# Nanobody variants against apolipoprotein D

The target is apolipoprotein D from spider mites (Tetranychidae).

Target sequence: MNQLALISLIVLSSTLSVYAYPQLGSSLSPGRCPQTTEIEGGFNLTQYLGKWYEIKRTGLVFEFGQRCVKAEYKLDSDGNVAVNNSGVNLVNFEVYSVGTAKPGTQSNVFAVTFFPLSPSSQYWIVDTDYETYSLVVSCNDVLGLFNLKDAWILSRKPKLDEEIVKRLVDKLGKLGVPSSLLSTTTQNCDK

Starting nanobody, numbered sequentially along the chain: QGQLVESGGGLVQPGGSLRLSCADAGSTFISLLMGWYRQAPGKERELVAKILITGSTSYADFVKGRFTISRDNAKSTLYLQMNSLKPEDTAMYYCAKLDLFYPGGYEEYWGQGTRVTVSA

Here is the predicted structure of the unmutated complex.
Amino acid sequence: MNQLALISLIVLSSTLSVYAYPQLGSSLSPGRCPQTTEIEGGFNLTQYLGKWYEIKRTGLVFEFGQRCVKAEYKLDSDGNVAVNNSGVNLVNFEVYSVGTAKPGTQSNVFAVTFFPLSPSSQYWIVDTDYETYSLVVSCNDVLGLFNLKDAWILSRKPKLDEEIVKRLVDKLGKLGVPSSLLSTTTQNCDK
Amino acid sequence: QGQLVESGGGLVQPGGSLRLSCADAGSTFISLLMGWYRQAPGKERELVAKILITGSTSYADFVKGRFTISRDNAKSTLYLQMNSLKPEDTAMYYCAKLDLFYPGGYEEYWGQGTRVTVSA
């Protein structure tokens, strides 16, 4: 019985070579994760809350073929952040994930969980202006010898100025996430 | 955890072959990476071979050409075919995997190991 059914939707025809199972999509590198850095001037959670649209992403496994991916962040009564992710899958069903982001020692770094007793994911806000864009990285030390990085470019609108995108992609490259691992998320979903 | 179970180790003469198996009985999420590690007495654990969810494989320099990693998804089993075994391949061999629960949320699992002894 295949445990990969939720992420692998293969519709094959004359394009079989392009429907190979998803690439890992994440940056796997030798060594440890880079040290997280603070945002100059401090991070303001209240200004960061609200809706963010995904413009570019790594990590194709969960989001293969998903479009209209967005997140909404709200402060809960415990001082944590309620995370509501949504998107539309290849068969046009809306999908949802609900999680909790807990603050870490750095104000711009959170630990996000979506299931009870599951591992947390790092949510490191590398750069944001709160009103337009956000650059997010998740790095994990894995299997004793490697680190695994995932990244997102987020926007307050379903699109983002290409000059801003280029700058953020360059920043990801300097953090060890090459542009070849980034996919553009389709956001034309007012249907 | 007890979700990875290795088998197939044993005593073999130099030049012999063994096939190690690793049964993955408990995964409910995607295994992005699976691999074989080994640890000889008095040495640090080292990577032998790995396979990504994409099917891409890689090997440590010391095993290139002698070992082959493969995966049977229908049986949820990882294999290591070891040919032309040498006394320096004597070690405890461990299966490992990296499961993805959601973007950025990973968990690693290790088997208990199976012993390989290569001697005359």
């Amino acid at each position: 019985m295949n445990q990969l059914a939720l992420i692998s939707l293969i519709v094959l025809s004359s394009t079989l070579s392009v429907y190979a199972y998803p690439q890992l999509g994440s940056s796997l590198s030798p060594g440890r994760c880079p040290q997280t850095t603070e945002i100059e001037g401090g991070f303001n959670l209240t200004q960061y809350l609200g809706k963010w649209y995904e413009i570019k992403r790594t990590g194709l496994v969960f989001e293969f073929g998903q479009r209209c991916v967005k997140a909404e962040y709200k402060l809960d009564s415990d001082g944590n952040v309620a995370v509501n992710n949504s998107g539309v899958n290849l068969v046009n069903f809306e999908v949802y994930s609900v999680g909790t982001a807990k603050p870490g020692t750095q104000s711009n770094v959170f630990a996000v969980t979506f299931f009870p007793l599951s591992p947390s994911s790092q949510y490191w806000i590398v750069d944001t202006d709160y009103e337009t864009y956000s650059l997010v990285v998740s790095c994990n030390d894995v299997l004793g010898l490697f680190n695994l990085k995932d990244a997102w470019i987020l926007s307050r609108k379903p699109k983002l100025d290409e000059e801003i995108v280029k700058r953020l992609v360059d920043k990801l490259g300097k953090l060890g996430v090459p542009s070849s691992l980034l996919s553009t998320t389709t956001q034309n979903c007012d249907k | 955890q007890g979700q990875l179970v290795e088998s197939g180790g044993g005593l073999v003469q130099p030049g012999g072959s063994l096939r190690l198996s690793c049964a993955d009985a408990g995964s409910t999420f995607i295994s992005l990476l699976m691999g074989w590690y080994r640890q000889a007495p008095g040495k640090e654990r080292e990577l032998v071979a790995k396979i990504l969810i994409t099917g891409s494989t890689s090997y440590a320099d010391f095993v290139k050409g002698r070992f082959t990693i493969s995966r049977d998804n229908a049986k949820s089993t990882l294999y290591l075919q070891m040919n032309s075994l040498k006394p320096e391949d004597t070690a405890m061999y461990y299966c490992a995997k990296l499961d993805l629960f959601y973007p950025g949320g990973y968990e690693e699992y290790w088997g208990q190991g199976t012993r390989v002894t290569v001697s005359a």

All structures and outcomes described here are computed predictions, and none has been checked by experiment.

## Trial 1: E107R

The CDR3 mutation E107R is predicted to be harmful relative to the starting design, which remains the reference, the best design so far. The mutation reverses a charge, but neither nanobody can be placed reliably on the target, so contacts cannot explain the result.

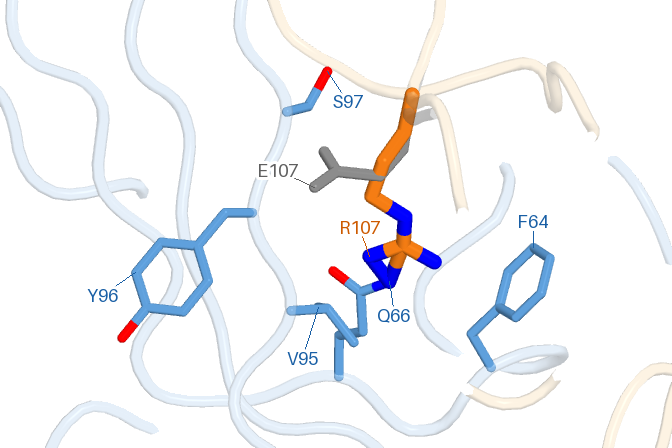
E107R near target F64, Q66 and Y96, with the old binder overlaid on the new pose (old side chain gray, new orange, target residues blue). In every panel, a dashed line is a polar contact in that particular model; the discussion ignores those that don't recur across predictions.

## Trial 2: S31F

S31F, in CDR1, is inferior by the score and is dropped. A small polar side chain becomes a bulky aromatic one, but the binding mode remains uncertain and offers no explanation.

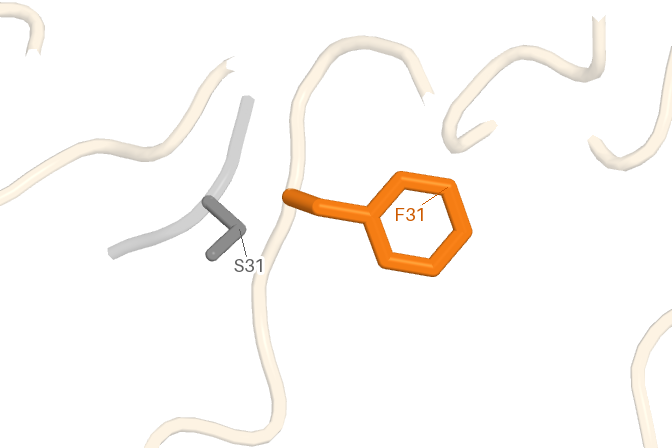
S31F, with no target residue near enough to be drawn.

## Trial 3: F101D

In CDR3, F101D is predicted to be harmful, so the starting design stays. The position may prefer an uncharged side chain to a carboxylate, although neither design has a dependable pose to support that inference.

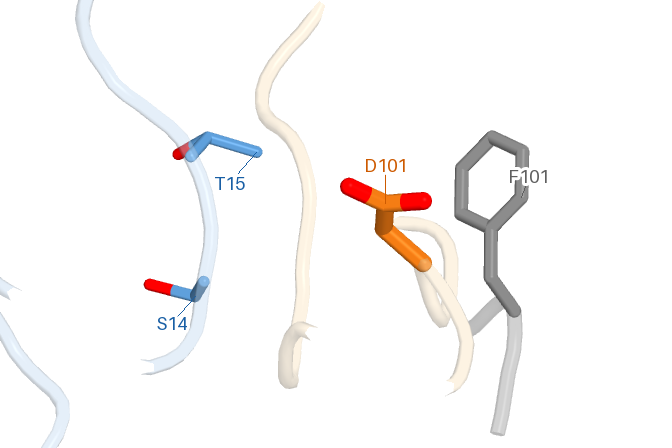
F101D near target S14 and T15, with the old binder overlaid on the new pose.

## Trial 4: L100K

L100K, in CDR3, is far superior by the score and becomes the reference. The previously unplaced nanobody now adopts a well-defined pose, in which K100 lies against target S26 and L148 and forms a salt bridge with target D150. Lysine keeps a hydrocarbon stem but ends in a charge, which plausibly suits this partly polar, acidic patch better than a branched, wholly nonpolar leucine.

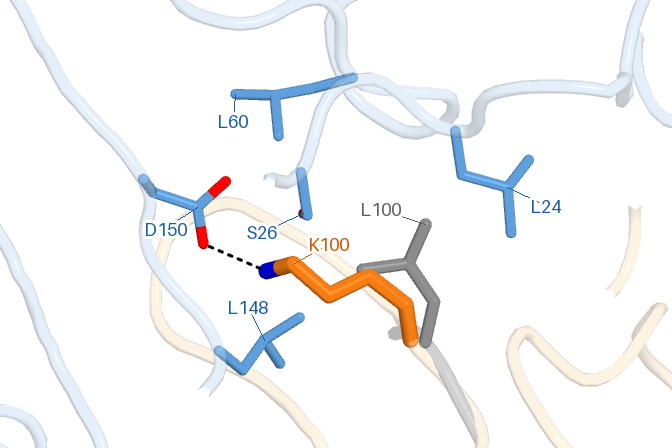
L100K near target S26, L148 and D150, with the old binder overlaid on the new pose.

## Trial 5: L33V and E108L

Together, L33V and E108L are predicted to be very harmful and are discarded. In the reference, L33 in CDR1 contacts target L28, L143 and F146, while E108 in CDR3 rests against target V142 and L143 and hydrogen-bonds to the L143 backbone. The variant has no reliable placement. Valine has less reach than leucine, and a leucine side chain cannot hydrogen-bond, so either mutation could contribute.

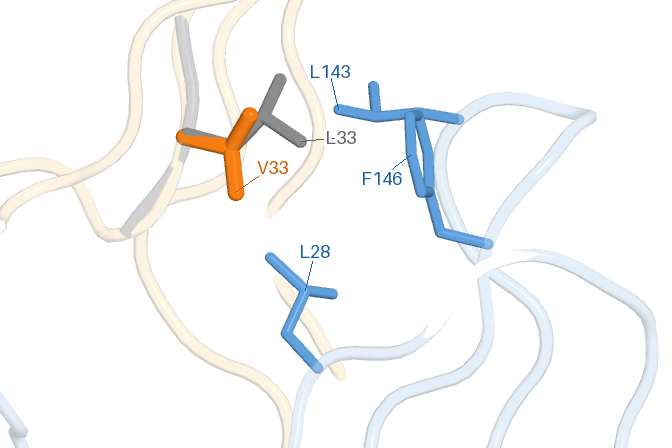
L33V beside target L28, L143 and F146, with the variant superposed on the earlier pose.

## Trial 6: F101Y

F101Y is predicted to be harmless, but brings no clear gain and is not kept. Binder F101 has no consistent target partner, and the tyrosine only grazes target L4 and F62. The added hydroxyl probably matters little because the ring is so lightly engaged.

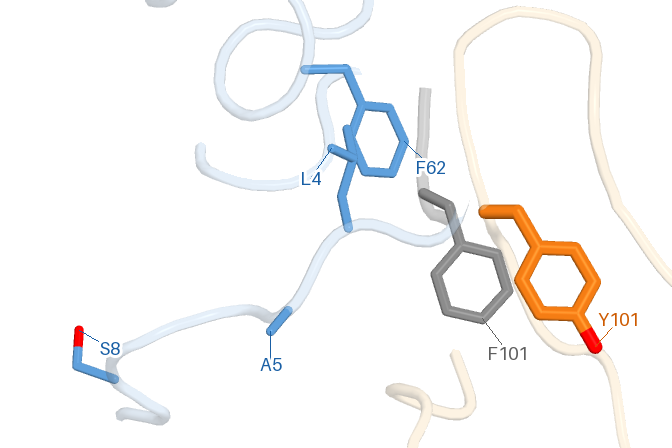
F101Y with target L4, A5, S8 and F62.

## Trial 7: T28V and L98G

The variant carrying T28V and L98G is far inferior by the score, and the reference stands. T28 in CDR1 makes no persistent contact, whereas L98 in CDR3 sits against target L28, V142 and L143. After mutation, the pose becomes uncertain. Glycine removes a hydrophobic side chain and loosens the backbone, making L98G the likelier cause, though the pair does not isolate it.

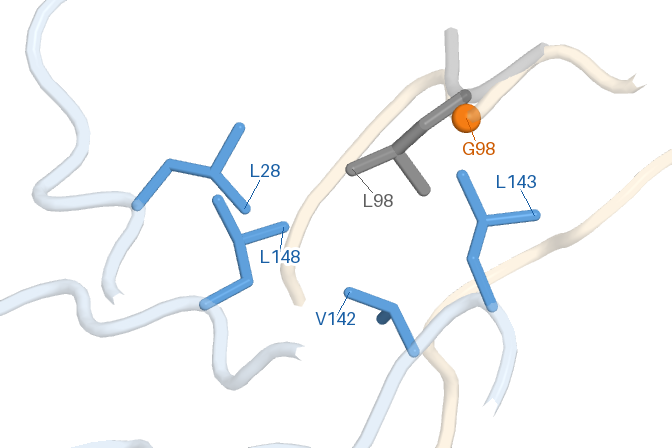
L98G near target L28, V142 and L143, with the variant superposed on the earlier pose.

## Trial 8: F29I and E107R

Combining F29I with E107R is predicted to be helpful, and both join L100K in the reference. In CDR1, F29 contacts target S8, while I29 has no regular partner. In CDR3, E107 only brushes target P119, while the longer R107 donates a hydrogen bond to the backbone of target L117.

The pose also shifts. Binder L47 gains target F146, binder L52 gains target L24, and binder L33 loses target L28 and F146. The K100 salt bridge moves from target D150 to E63. Neither mutation can be credited alone, and the contrast with trial 1 suggests that E107R depends on its background or that F29I outweighs it.

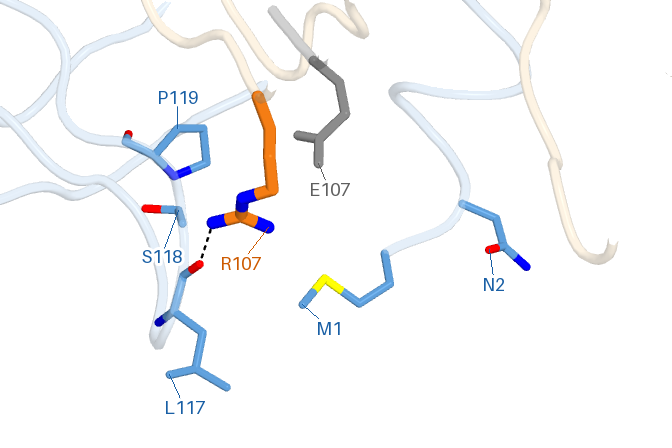
E107R with target L117, S118 and P119.

## Trial 9: Y102F

By the score, the CDR3 mutation Y102F is inferior, so tyrosine stays. Y102 contacts target F114, F115, S118 and P119, with hydrogen bonds to S118 and the P119 backbone. Phenylalanine retains only the two aromatic partners.

In the shifted pose, binder K100, P103 and G104 engage target D150, while K100, F101 and G104 lose their links to target E63, P119 and N140, respectively. The tyrosine hydroxyl appears to help hold CDR3 in register with the target loop.

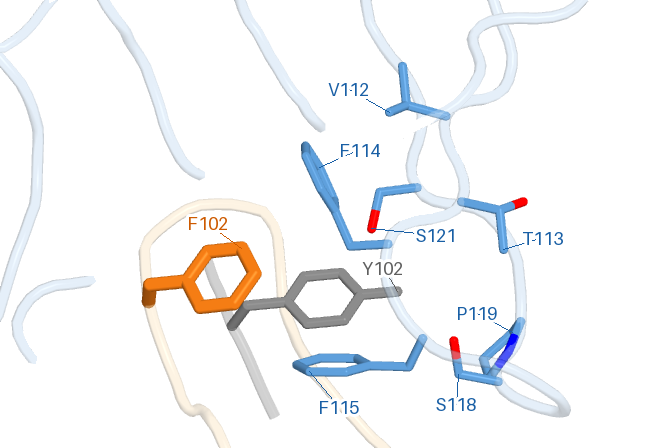
Y102F with target F114, F115, S118 and P119.

## Trial 10: L32H and E108A

L32H with E108A is predicted to be strongly harmful, and neither is retained. In the reference, L32 in CDR1 touches target L24, and E108 both contacts target L143 and hydrogen-bonds to its backbone. No convincing complex emerges for the variant. Histidine brings polarity to a nonpolar contact and alanine removes the carboxylate, either of which may be responsible.

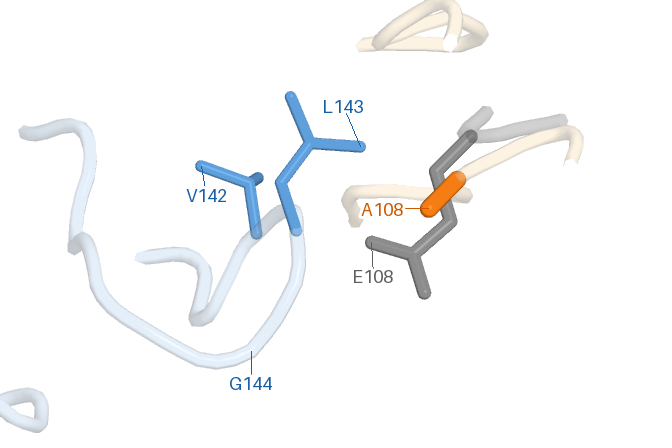
E108A near target V142, L143 and G144, with the variant superposed on the earlier pose.

## Trial 11: L52S and K100A

Pairing L52S with K100A gives a design that is far inferior by the score and is set aside. The reference has L52 in CDR2 against target L24 and K100 paired with target E63, whereas the variant cannot be positioned with confidence. A hydrophobic side chain and a charge disappear at once, so their shares of the loss cannot be separated here.

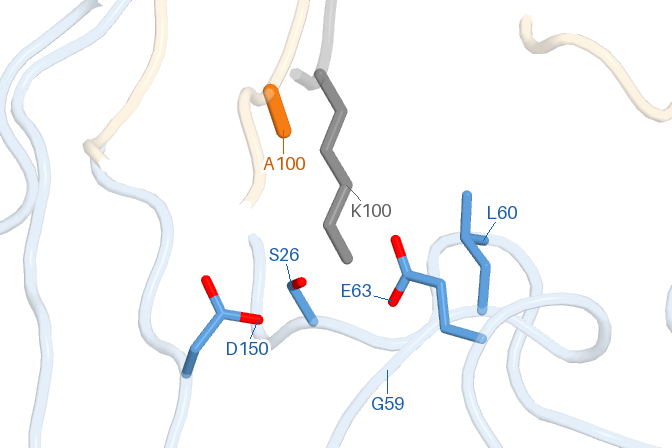
K100A near target S26, E63 and D150, with the variant superposed on the earlier pose.

## Trial 12: T54A and E108L

T54A plus E108L is predicted to be very harmful, leaving the reference unchanged. T54 in CDR2 lies against target Q23, and E108 bonds to the backbone of target L143. With both replaced, the binding mode is unresolved. Position 108 is common to this pair and those in trials 5 and 10, which casts suspicion on it without clearing T54A.

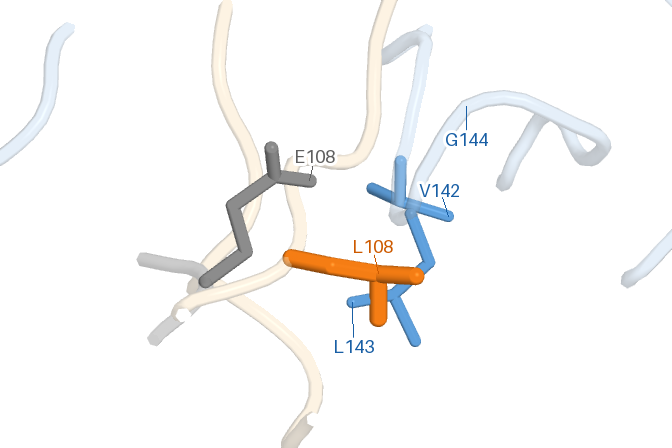
E108L near target V142, L143 and G144, with the double variant superposed on the earlier pose.

## Trial 13: A96V

A96V, at the base of CDR3, is level with the reference by the score and is not adopted. Alanine scarcely reaches target L143. The larger valine makes fuller contact, but binder L98 loses its own contact with that residue. One hydrophobic interaction seems simply to replace another.

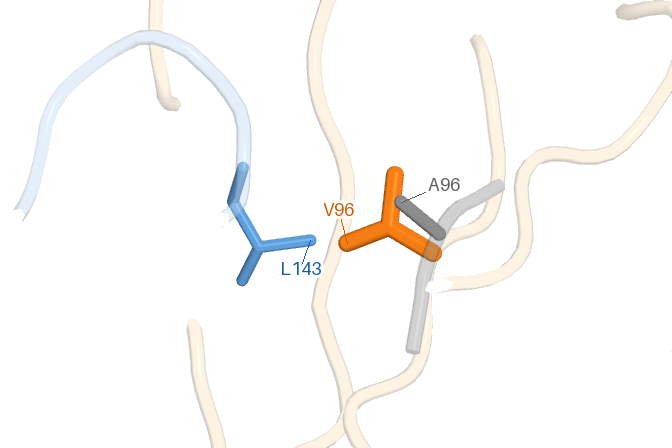
A96V beside target L143.

## Trial 14: K100A and F101M

The combination of K100A and F101M is predicted to be harmless, though it does not displace the reference. K100 gives up its salt bridge with target E63, and F101 its contact with target P119. Instead, A100 rests on target F62, which M101 also skims.

As the pose moves, binder I53 picks up target P22 and L24, and binder Y102 leaves target F114, F115 and S118 for F62. These new contacts may offset the losses. The salt bridge thus appears dispensable in this setting, which points toward L52S in trial 11, although M101 could be compensating here.

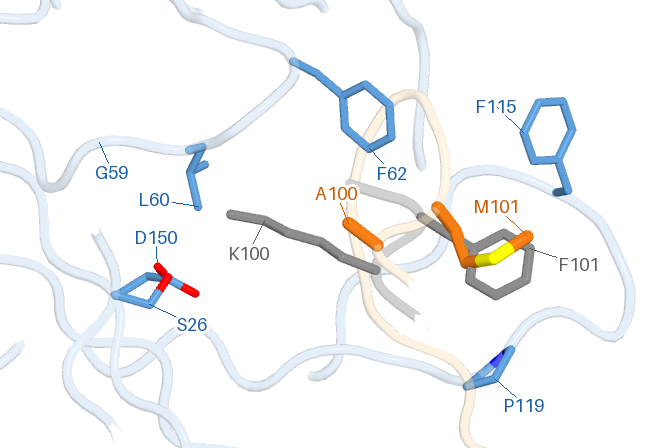
K100A and F101M with target F62, F115, P119 and D150.

## Trial 15: E108L

On its own, E108L is far inferior by the score, and glutamate is kept. E108 lies against target L143 and hydrogen-bonds to its backbone, while the leucine variant has no trustworthy pose. Despite the hydrophobic surroundings, this position seems to need a side chain that can satisfy a polar backbone group. The mutation could by itself account for trials 5 and 12, and the same reasoning fits E108A in trial 10.

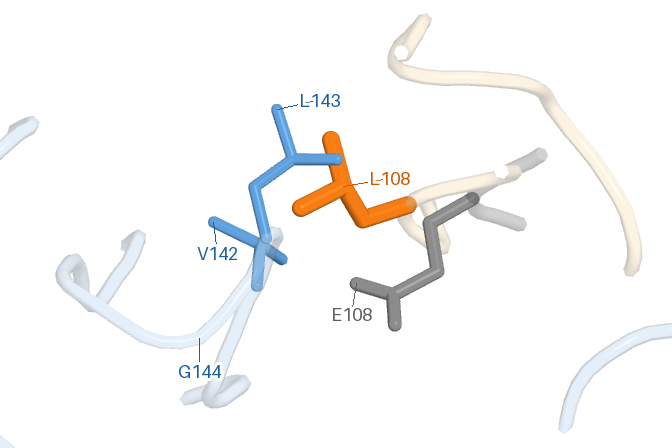
E108L alone near target V142, L143 and G144, with the variant superposed on the earlier pose.

## Trial 16: L98V

L98V is predicted to be helpful and enters the reference. Valine preserves the leucine's contacts with target V142 and L143, and binder L32, L52 and A96 gain contacts with target L148, L28 and L143, respectively. The shorter side chain may let its neighbours settle closer while still supplying the hydrophobic surface that glycine lacks in trial 7.

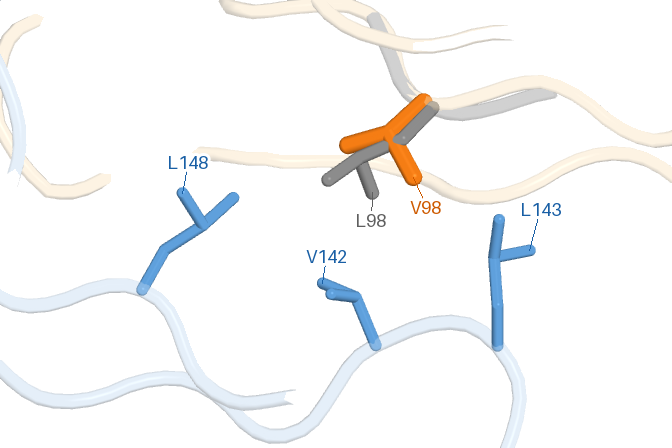
L98V with target V142, L143 and L148.

## Trial 17: G104E and Y106R

The CDR3 mutations G104E and Y106R are together predicted to be severely harmful and are rejected. In the reference, the G104 backbone hydrogen-bonds to target S121 and N140. Y106 hydrogen-bonds to target S26 and D150 and lies against target N140 and L148. The variant lacks a credible placement. Glutamate may crowd a close backbone approach, and arginine may fail to reproduce the fit of the ring and hydroxyl, but neither effect is isolated.

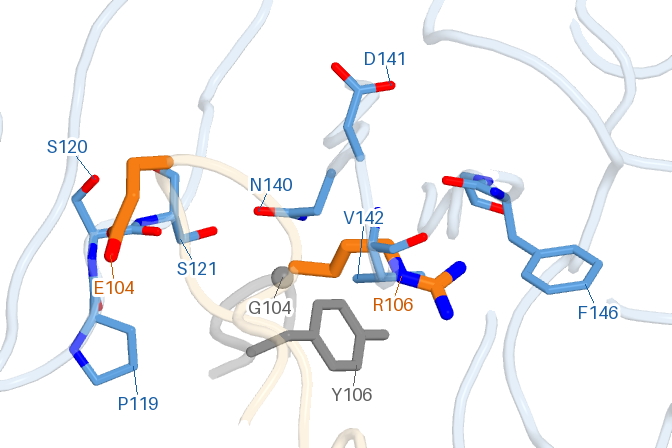
G104E and Y106R near target S121, N140 and V142, with the variant superposed on the earlier pose.

## The best design and what the target favors

The best design is that of trial 16. It carries F29I, L98V, L100K and E107R, is far superior to the start by the score, and has a confidently predicted interface.

Final sequence: QGQLVESGGGLVQPGGSLRLSCADAGSTIISLLMGWYRQAPGKERELVAKILITGSTSYADFVKGRFTISRDNAKSTLYLQMNSLKPEDTAMYYCAKVDKFYPGGYREYWGQGTRVTVSA

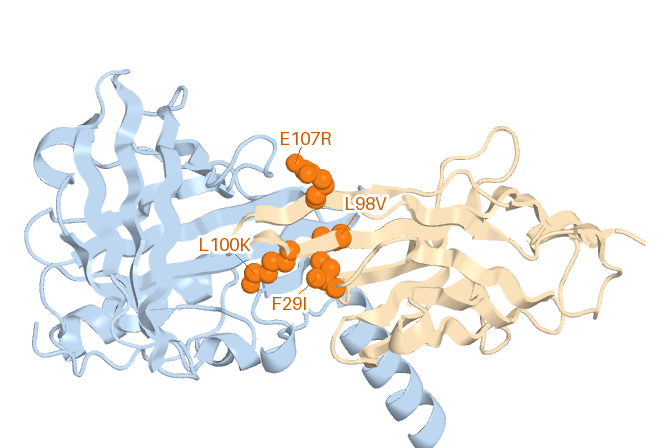
The whole final complex, with the target pale blue, the binder pale orange and the side chains that differ from the start as orange spheres.

The predictions favor a hydrophobic cradle around target V142 and L143, built from binder L33, Y37, A96, V98 and W110, with hydrogen bonds from Y37 and E108 to the L143 backbone. Glutamate at 108 is the clearest requirement. Position 98 does best with a compact valine, and extra bulk at 96 adds nothing. Binder L32, L47 and L52 extend the nonpolar surface over target L24, L28, F146 and L148, although no single mutation tests them.

Along CDR3, the predictions favor tyrosine at 102, whose ring meets target F114 while the residue hydrogen-bonds to target S118 and P119. They also support keeping G104 and Y106, which are tested only as a pair. Lysine is much preferred to leucine at 100, near target E63 and D150, yet alanine is tolerated alongside M101. Position 101 accepts uncharged alternatives, and arginine at 107 is favored only in the company of I29 and K100.

The changes to avoid are a nonpolar residue at 108, loss of the hydroxyl at 102 and, at least in the starting background, aspartate at 101 or phenylalanine at 31. On the weaker evidence of paired mutations, the predictions also disfavor stripping the hydrophobic side chains from 52 and 98.